# Designing an antibody Fv against bacterial aspartate dehydrogenase

The binder covered a patch of bacterial aspartate dehydrogenase built from several strands, adjoining loops and an acidic helix, where hydrophobic side chains lay among charged ones.

The target, possibly one domain of the enzyme: MKFVEKISQKFSKHEKQYDSNCEEPVIRCSICTGEQVAGFLNLSTGKFEEVMLIRTSQDLENFQSEYGITGTIKKIY

The starting Fv: VH: QVQLQQSGPELVKPGASVKMSCKASGYTITRYYIGWVKQRTGQGLEWIGEIDPFFGQPYYNEKFKDKATLTADKSSNTAYMQLSSLTSEDSAVYFCARRRRPGPYDLDYWGQGTTVTVSS VL: DIELTQSPASLSASVGETVTITCRASGNINGLLAWYQQKQGKSPQLLVYKASNLADGVPSRFSGSGSGTQYSLKINSLQPEDFGSYYCQHSLSQDGLTFGGGTKLEIK

Backbone model:
């Protein structure tokens, strides 16, 4: 019987994973320029690790699909 | 040592198409965006667009949307640009360059350029 | 889209002189400006990123400054290898990667 983790890995195109106990997927938004950057916020240190620019809805879909993100992605500023 | 090796010069006729390559070594191409820059003789640098080689997702400067086609092949670690319907205005050196990541996304490594000459 | 206006378009100077090249943005780019050097017949090379940070291996006689819409590249005590073309650049959006028109620095 496959576990939920194995199912999540099968939906990730590059088998990339994040540990939801330690990291939160977020979109960092620049008020000044309007640029949006998808990445992971370390929950213990508060450091942001950039992954990709978000310029279109396809970019957001690509980010979500690659990392198996199924919930709402919050925006930070 | 990161390198971007571009294909050799092209001499082509008006109305033809040309496809040039940009082969990455020293890193895996899917980890960075690859940009393309045009420079006509004695002129400045002009941004054509870029590709995310991981997804095959191109982004074009509006001026080049109907002129350039950007693709990538992960298995050969190579990005490509095709130029269509060539005119004398397309005679230039074309550079590929890698976007730094993480930010500030400047162009940290450049290919040596591919010269395209369109002559009738 | 943000436009970058470089000045001067060309500049003649002697070895040992100090020169300043400017780049004006049509809107605030928050220091997201890079400078590139291109020698005759060669690829551009990154000199400065985020307005004031020298790229690895760039001599300290180069310095970048500026904020908002106004940016400068200063070259102290020009050396023979400094002659060539200089370009500013910014990236603010998917279609916002824009180069300035360039400054050709020639030996007097």
């Amino acid at each position: 019987m496959k576990f939920v983790e194995k199912i999540s890995q099968k939906f990730s195109k590059h088998e990339k994973q994040y540990d939801s106990n330690c990291e939160e997927p977020v979109i960092r938004c620049s008020i000044c320029t309007g640029e949006q950057v998808a990445g992971f916020l370390n929950l213990s240190t508060g450091k942001f690790e950039e992954v990709m620019l978000i310029r279109t809805s396809q970019d957001l879909e690509n980010f979500q699909s690659e990392y198996g993100i199924t919930g709402t992605i919050k925006k930070i500023y | 040592q990161v390198q971007l090796q571009q294909s050799g010069p092209e001499l082509v006729k008006p109305g033809a198409s040309v496809k040039m390559s940009c082969k990455a070594s020293g890193y895996t191409i899917t980890r960075y965006y690859i940009g393309w820059v045009k420079q006509r003789t004695g002129q400045g640098l002009e941004w054509i667009g870029e590709i995310d080689p991981f997804f095959g997702q191109p982004y074009y400067n509006e001026k080049f949307k109907d002129k350039a086609t950007l693709t990538a092949d992960k298995s050969s670690n190579t990005a490509y640009m095709q130029l269509s319907s060539l005119t004398s205005e397309d005679s230039a050196v074309y550079f590929c360059a890698r976007r730094r990541r993480p930010g500030p996304y400047d162009l940290d490594y450049w290919g040596q350029g591919t010269t395209v000459t369109v002559s009738s | 889209d943000i436009e970058l206006t470089q000045s001067p378009a060309s500049l003649s100077a002697s070895v040992g002189e100090t020169v300043t090249i400017t780049c004006r943005a049509s809107g605030n780019i928050n220091g997201l400006l890079a400078w590139y050097q291109q020698k005759q017949g060669k690829s551009p090379q990154l000199l400065v990123y985020k307005a004031s940070n020298l790229a690895d291996g760039v001599p300290s006689r180069f310095s970048g400054s500026g904020s908002g819409t106004q940016y400068s590249l200063k070259i102290n005590s020009l050396q023979p290898e400094d002659f060539g073309s200089y370009y500013c650049q910014h990236s603010l959006s998917q279609d916002g990667l824009t180069f300035g028109g360039g400054t050709k620095l020639e030996i007097k």

Every structure and binding outcome here was computed rather than measured. HC and LC mark the binder's heavy and light chains, each numbered sequentially. Each candidate was built on and compared with the template, meaning the best design so far.

## LC N30Y and LC S93V

LC N30 in CDR-L1 only grazed target C32 and T33, as LC S93 in CDR-L3 did target E35 and R55. With both replacements made, predicted recognition improved greatly, and this became the template.

LC Y30 lay against target C32 and T33 and hydrogen-bonded to the C32 backbone, while LC V93 met target L53 and R55. Filling these loose spots probably outweighed a lost hydrogen bond from HC Y33 to the target L53 backbone.

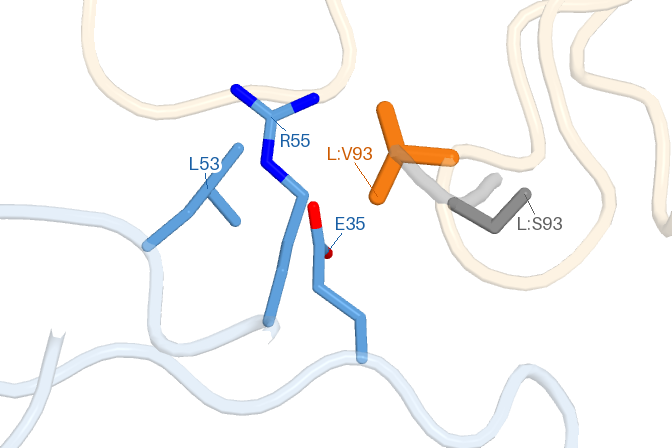
LC S93V beside target E35, L53 and R55, with the old side chain gray, the new one orange and target residues blue. Dashes in these pictures mark polar contacts in a single prediction; the discussion ignores those that don't recur across predictions.

## HC F55E and HC R99K

HC F55 in CDR-H2 rested on target M52, N62 and E66, and HC R99 in CDR-H3 sat near the like-charged target R55. The replacements sharply reduced predicted affinity.

No reliable pose emerged. A carboxylate beside target E66 may have been repelled, besides giving up the ring's packing.

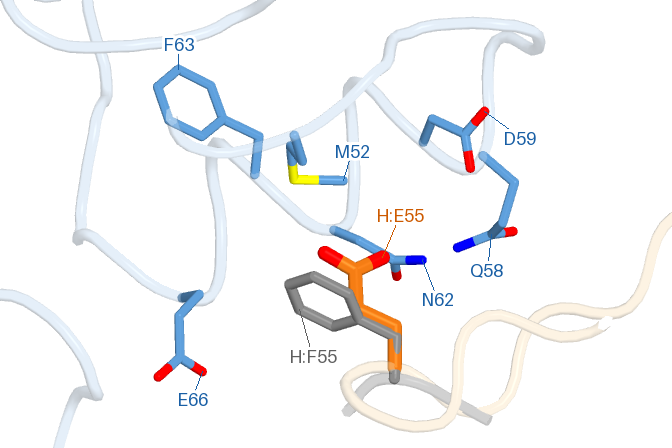
HC F55E, overlaid on the template's pose, near target M52, N62 and E66.

## HC F55Y and HC Y59N

This candidate added a hydroxyl to HC F55 and shortened HC Y59, which lay against target R55 and D59 and hydrogen-bonded to the latter. Due to the pair, the modelled interaction was badly undermined.

The binder could not be placed with confidence. Crowding at HC 55 or the missing ring at HC 59 could have been responsible.

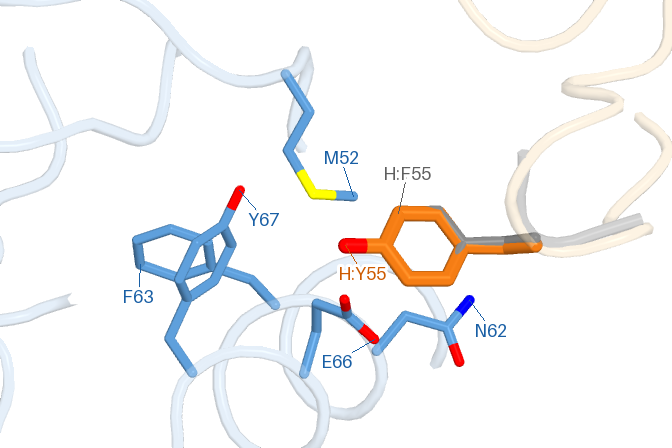
HC F55Y, overlaid on the template's pose, near target M52, F63 and E66.

## HC Y59L and HC R99S

Both original residues bordered target R55, with HC Y59 also holding target D59. Once the binder acquired these replacements, the complex was predicted to be far less stable.

Its geometry was uncertain. Any relief from removing a positive charge apparently failed to cover the loss of the tyrosine.

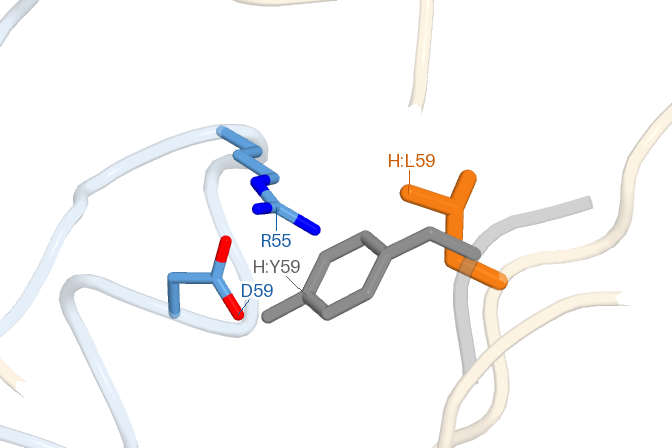
HC Y59L beside target R55 and D59.

## HC F55Y and HC R99M

The ring over target M52 again became tyrosine, now with methionine replacing the arginine near target R55. Together they greatly weakened predicted binding.

No dependable pose resulted. Both candidates containing HC F55Y fared badly, which cast suspicion on the hydroxyl without isolating it.

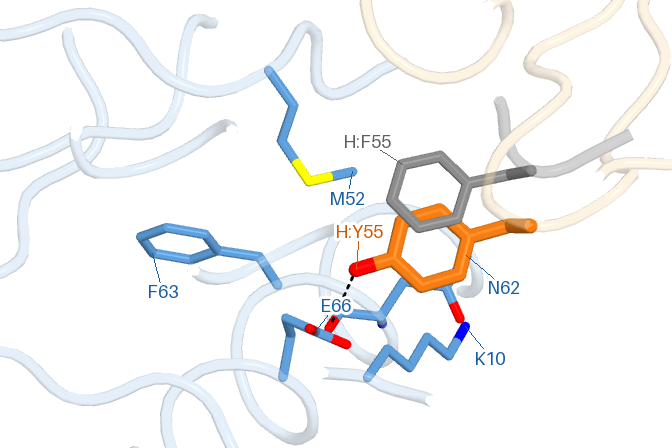
HC F55Y among target M52, N62, F63 and E66.

## HC F55P, HC Y59W and LC Y30V

The two HC rings touched the target helix, and LC Y30 held the target C32 loop. With all three replaced, computed recognition deteriorated severely.

The binder docked differently, with HC P55 on target Q17, HC W59 on target H14 and LC V30 on target F3. It had probably lost too many anchors to stay put.

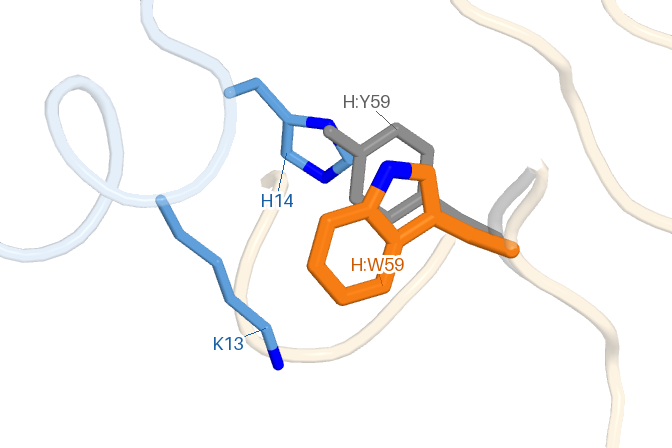
HC Y59W near target K13 and H14, with the old binder overlaid on the new pose.

## HC F54H and HC R101L

HC F54 leaned on target E66, while HC R101 skimmed target V51 and M52. The replacements were roughly neutral for predicted affinity and were not kept.

In a shifted pose, HC H54 hydrogen-bonded to target E66, HC L101 made only glancing contacts, and HC P102 left target M52 and L53. Gain and loss plausibly cancelled.

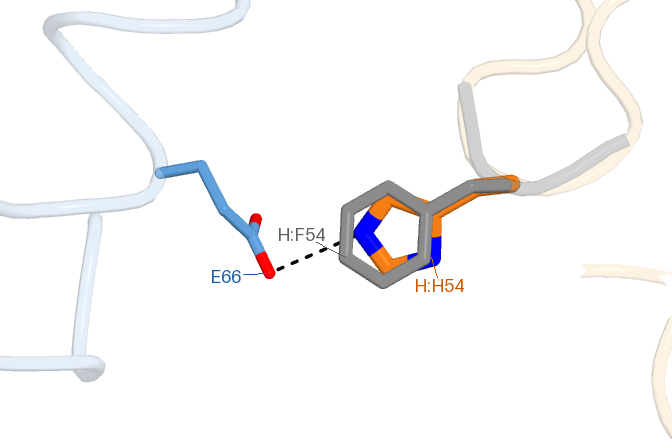
HC F54H beside target E66, with the old binder overlaid on the new pose.

## HC F54L and HC R101S

The same residues, by target E66 and V51, became leucine and serine. As a result, the predicted interaction was weakened.

Neither did more than brush the target. The pose shifted, and although HC Y33 regained its backbone bond, HC Q57 left target Q58. Thinner packing on target E66 may explain the decline.

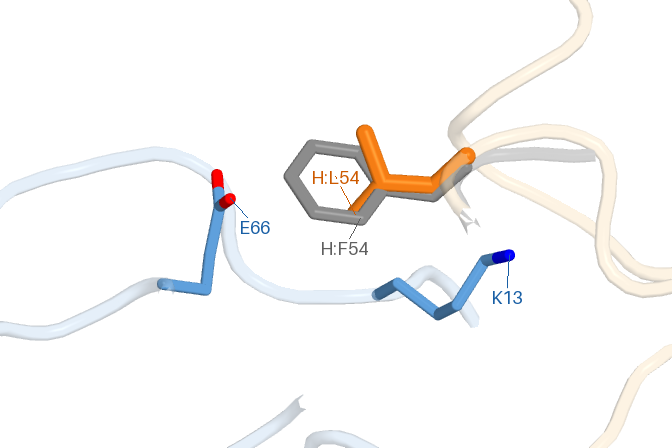
HC F54L near target K13 and E66, with the old binder overlaid on the new pose.

## HC R31K, HC E50Q and HC F54V

HC R31 in CDR-H1 had no steady partner, HC E50 formed a salt bridge with target R55, and HC F54 touched target E66. With these replacements, the complex was expected to be much less stable.

No trustworthy pose was found. Neutralizing the salt bridge was a likely cause, though the smaller valine may have contributed.

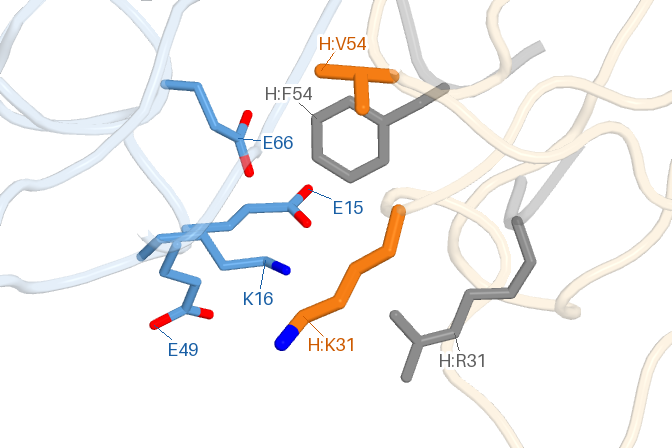
HC F54V and HC R31K with target E15, K16, E49 and E66.

## HC P104G and LC S91L

HC P104 in CDR-H3 grazed target E35, and LC S91 in CDR-L3 had no lasting contact. The pair improved predicted binding and entered the template.

HC G104 had no steady contact and LC L91 only brushed target E35, so the benefit was probably indirect, through loop shape. As the pose shifted, HC R31 reached target E15 and HC Y33 bonded to the target L53 backbone again, while LC Y30 lost its hydrogen bond.

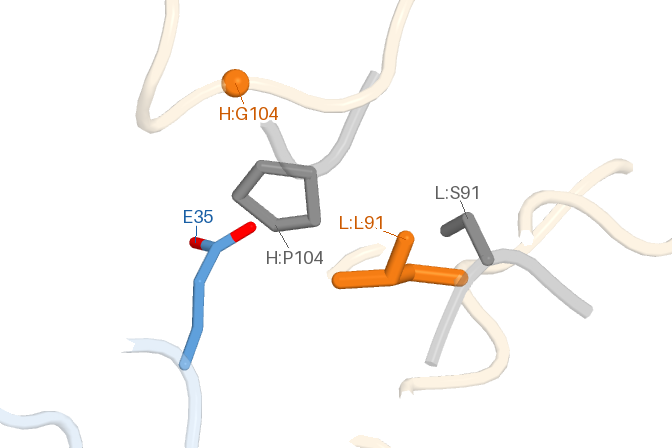
HC P104G and LC S91L near target E35.

## HC T28S and HC F55I

HC T28 lightly touched target K10 and E15, whereas HC F55 spanned target M52, N62 and E66. When both were replaced, predicted recognition fell steeply.

HC S28 had no steady partner, and HC I55 retained only target N62. The pose shifted, moving HC R31 from target E15 to E49. A branched side chain seemingly could not span strand and helix as the flat ring had.

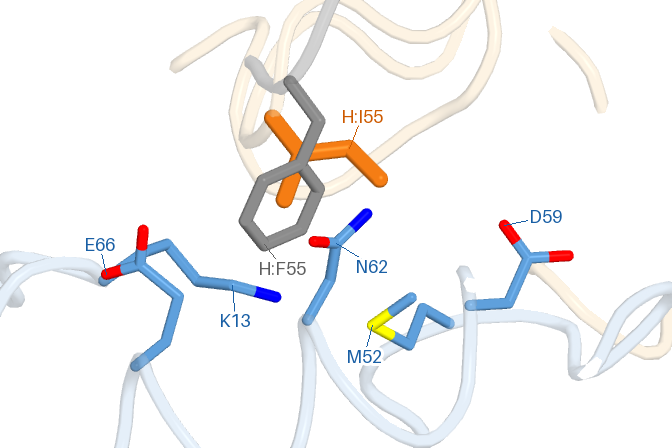
HC F55I among target M52, N62 and E66.

## HC D52F, HC F54R and HC Y105G

HC D52 formed a salt bridge with target K13, HC F54 rested on target K13 and E66, and HC Y105 had no stable contact. The replacements enhanced predicted affinity and were carried forward.

HC F52 settled on target M52, and HC R54 formed a salt bridge with target E66. In the shifted pose, HC R31 traded target E15 for E49, and LC Y30 recovered its hydrogen bond. Matching a ring to methionine and a cation to glutamate probably helped, although no replacement was tested alone.

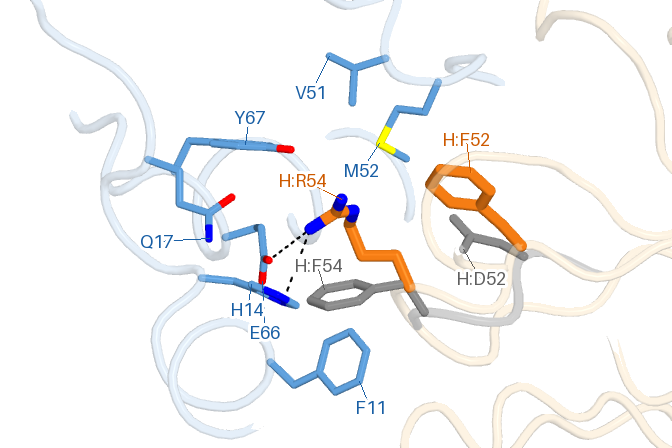
HC F54R and HC D52F with target V51, M52, E66 and Y67.

## LC L92F and LC Q94Y

LC L92 sat against target T33, and LC Q94 skimmed target T33 and G34. The modelled interaction was essentially undisturbed by the pair, so the template stayed.

LC F92 kept target T33, while LC Y94 packed broadly and hydrogen-bonded with target E35, Q36 and I54. However, LC Y30 lost its hydrogen bond and its hold on target T33, and LC V93 left target R55, perhaps offsetting the gains.

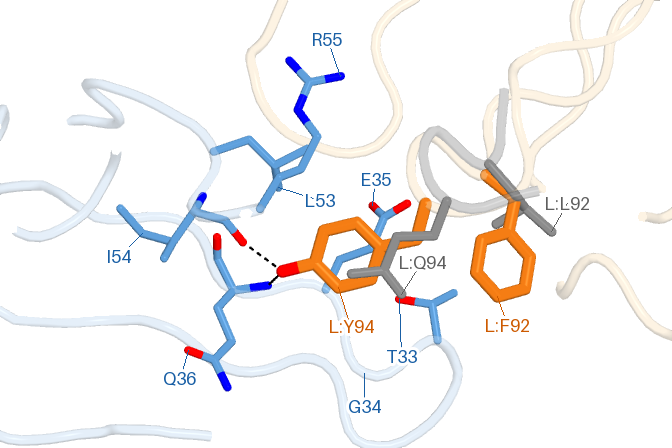
LC Q94Y and LC L92F with target T33, E35, Q36, I54 and R55.

## HC E50R and LC Y30F

HC E50 paired with target R55, and LC Y30 hydrogen-bonded to the target C32 backbone. With both replacements in place, the computed complex was far less stable.

No clear pose formed. The charge reversal presumably set arginine against arginine, and the missing hydroxyl may have added to the cost.

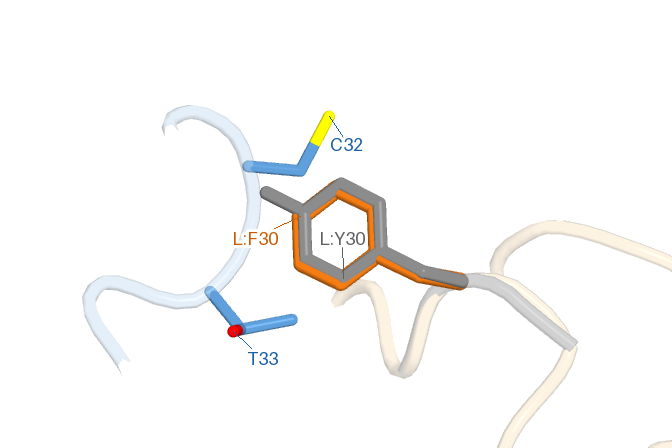
LC Y30F, overlaid on the template's pose, beside target C32 and T33.

## HC P102K and LC Y30L

HC P102 nestled against target E50 and M52, and LC Y30 covered target C32 and T33. Replacing them weakened predicted binding drastically.

The binder adopted another pose, with HC K102 on target T33 and LC L30 lacking a steady partner. Disturbing two separate footholds likely dislodged it.

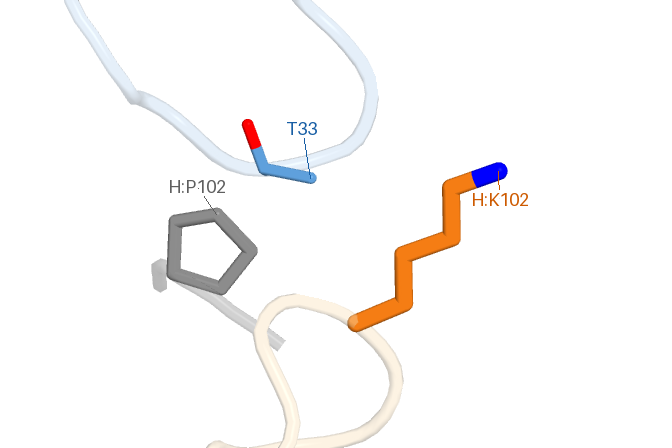
HC P102K beside target T33, with the old binder overlaid on the new pose.

## HC R54T, HC G103E and LC L32Y

HC R54 paired with target E66, HC G103 grazed target E35, V37, E50 and L53, and LC L32 brushed target T33. The replacements were about neutral for predicted affinity and were left behind.

HC T54 gave up the salt bridge, while HC E103 gained one with target R28 but sat near the like-charged target E50. LC Y32 leaned on target T33. It looked like an even trade.

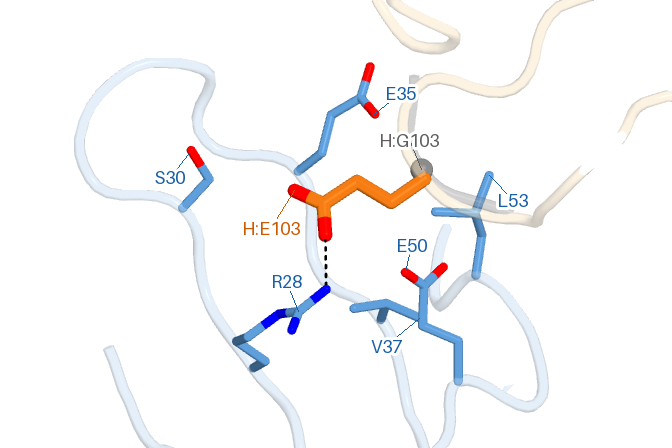
HC G103E among target R28, V37 and E50.

## HC Y33T and LC Y30E

Both tyrosines hydrogen-bonded to the target backbone, HC Y33 at L53 and LC Y30 at C32. Owing to their replacement, the predicted interaction was severely undermined.

The pose was unresolved, but the shorter side chains probably could not reach those backbone groups.

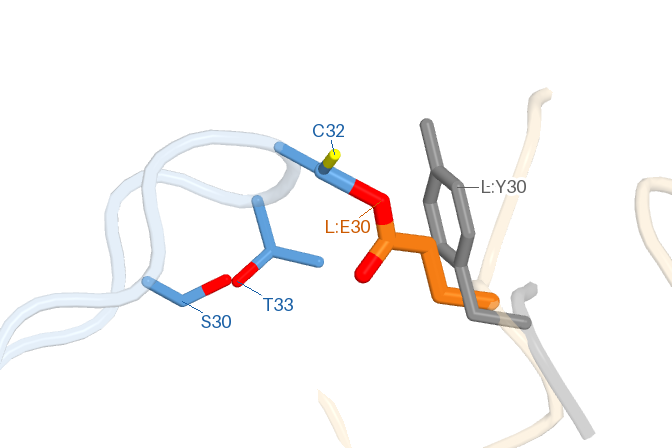
LC Y30E near target S30, C32 and T33.

## What the target wants from a binder

The best design combined LC N30Y, S91L and S93V with HC D52F, F54R, P104G and Y105G. It had a confidently modelled interface and was predicted to bind far better than the start.

Its sequence: VH: QVQLQQSGPELVKPGASVKMSCKASGYTITRYYIGWVKQRTGQGLEWIGEIFPRFGQPYYNEKFKDKATLTADKSSNTAYMQLSSLTSEDSAVYFCARRRRPGGGDLDYWGQGTTVTVSS VL: DIELTQSPASLSASVGETVTITCRASGNIYGLLAWYQQKQGKSPQLLVYKASNLADGVPSRFSGSGSGTQYSLKINSLQPEDFGSYYCQHLLVQDGLTFGGGTKLEIK

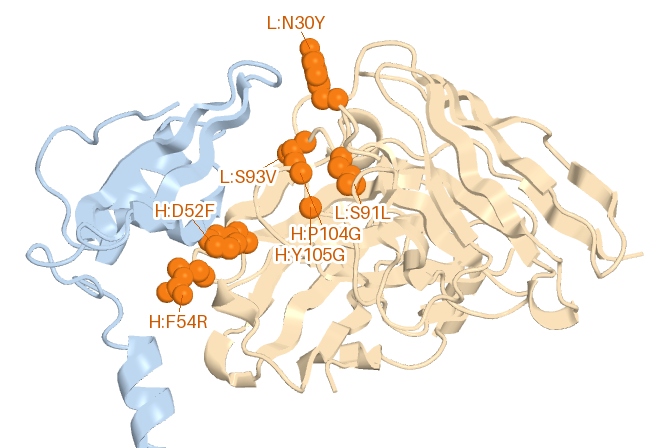
The final complex, with the target pale blue, the binder pale orange and side chains that differ from the start as orange spheres.

The predictions favored phenylalanine at HC 55 across target M52 and the helix, tyrosine at HC 59 against target R55 and D59, and glutamate at HC 50 opposite target R55. They also favored backbone-bonding tyrosines at HC 33 and LC 30, with hydrophobic HC F52, HC P102 and LC V93 over target M52 and L53. Arginine at HC 54 suited target E66, though that position appeared more forgiving.

They disfavored candidates that altered the rings at HC 33, HC 55, HC 59 or LC 30, or removed the acid at HC 50. Added contacts brought no predicted gain when existing ones were lost. Because replacements always came in groups, each single-position preference remains an inference.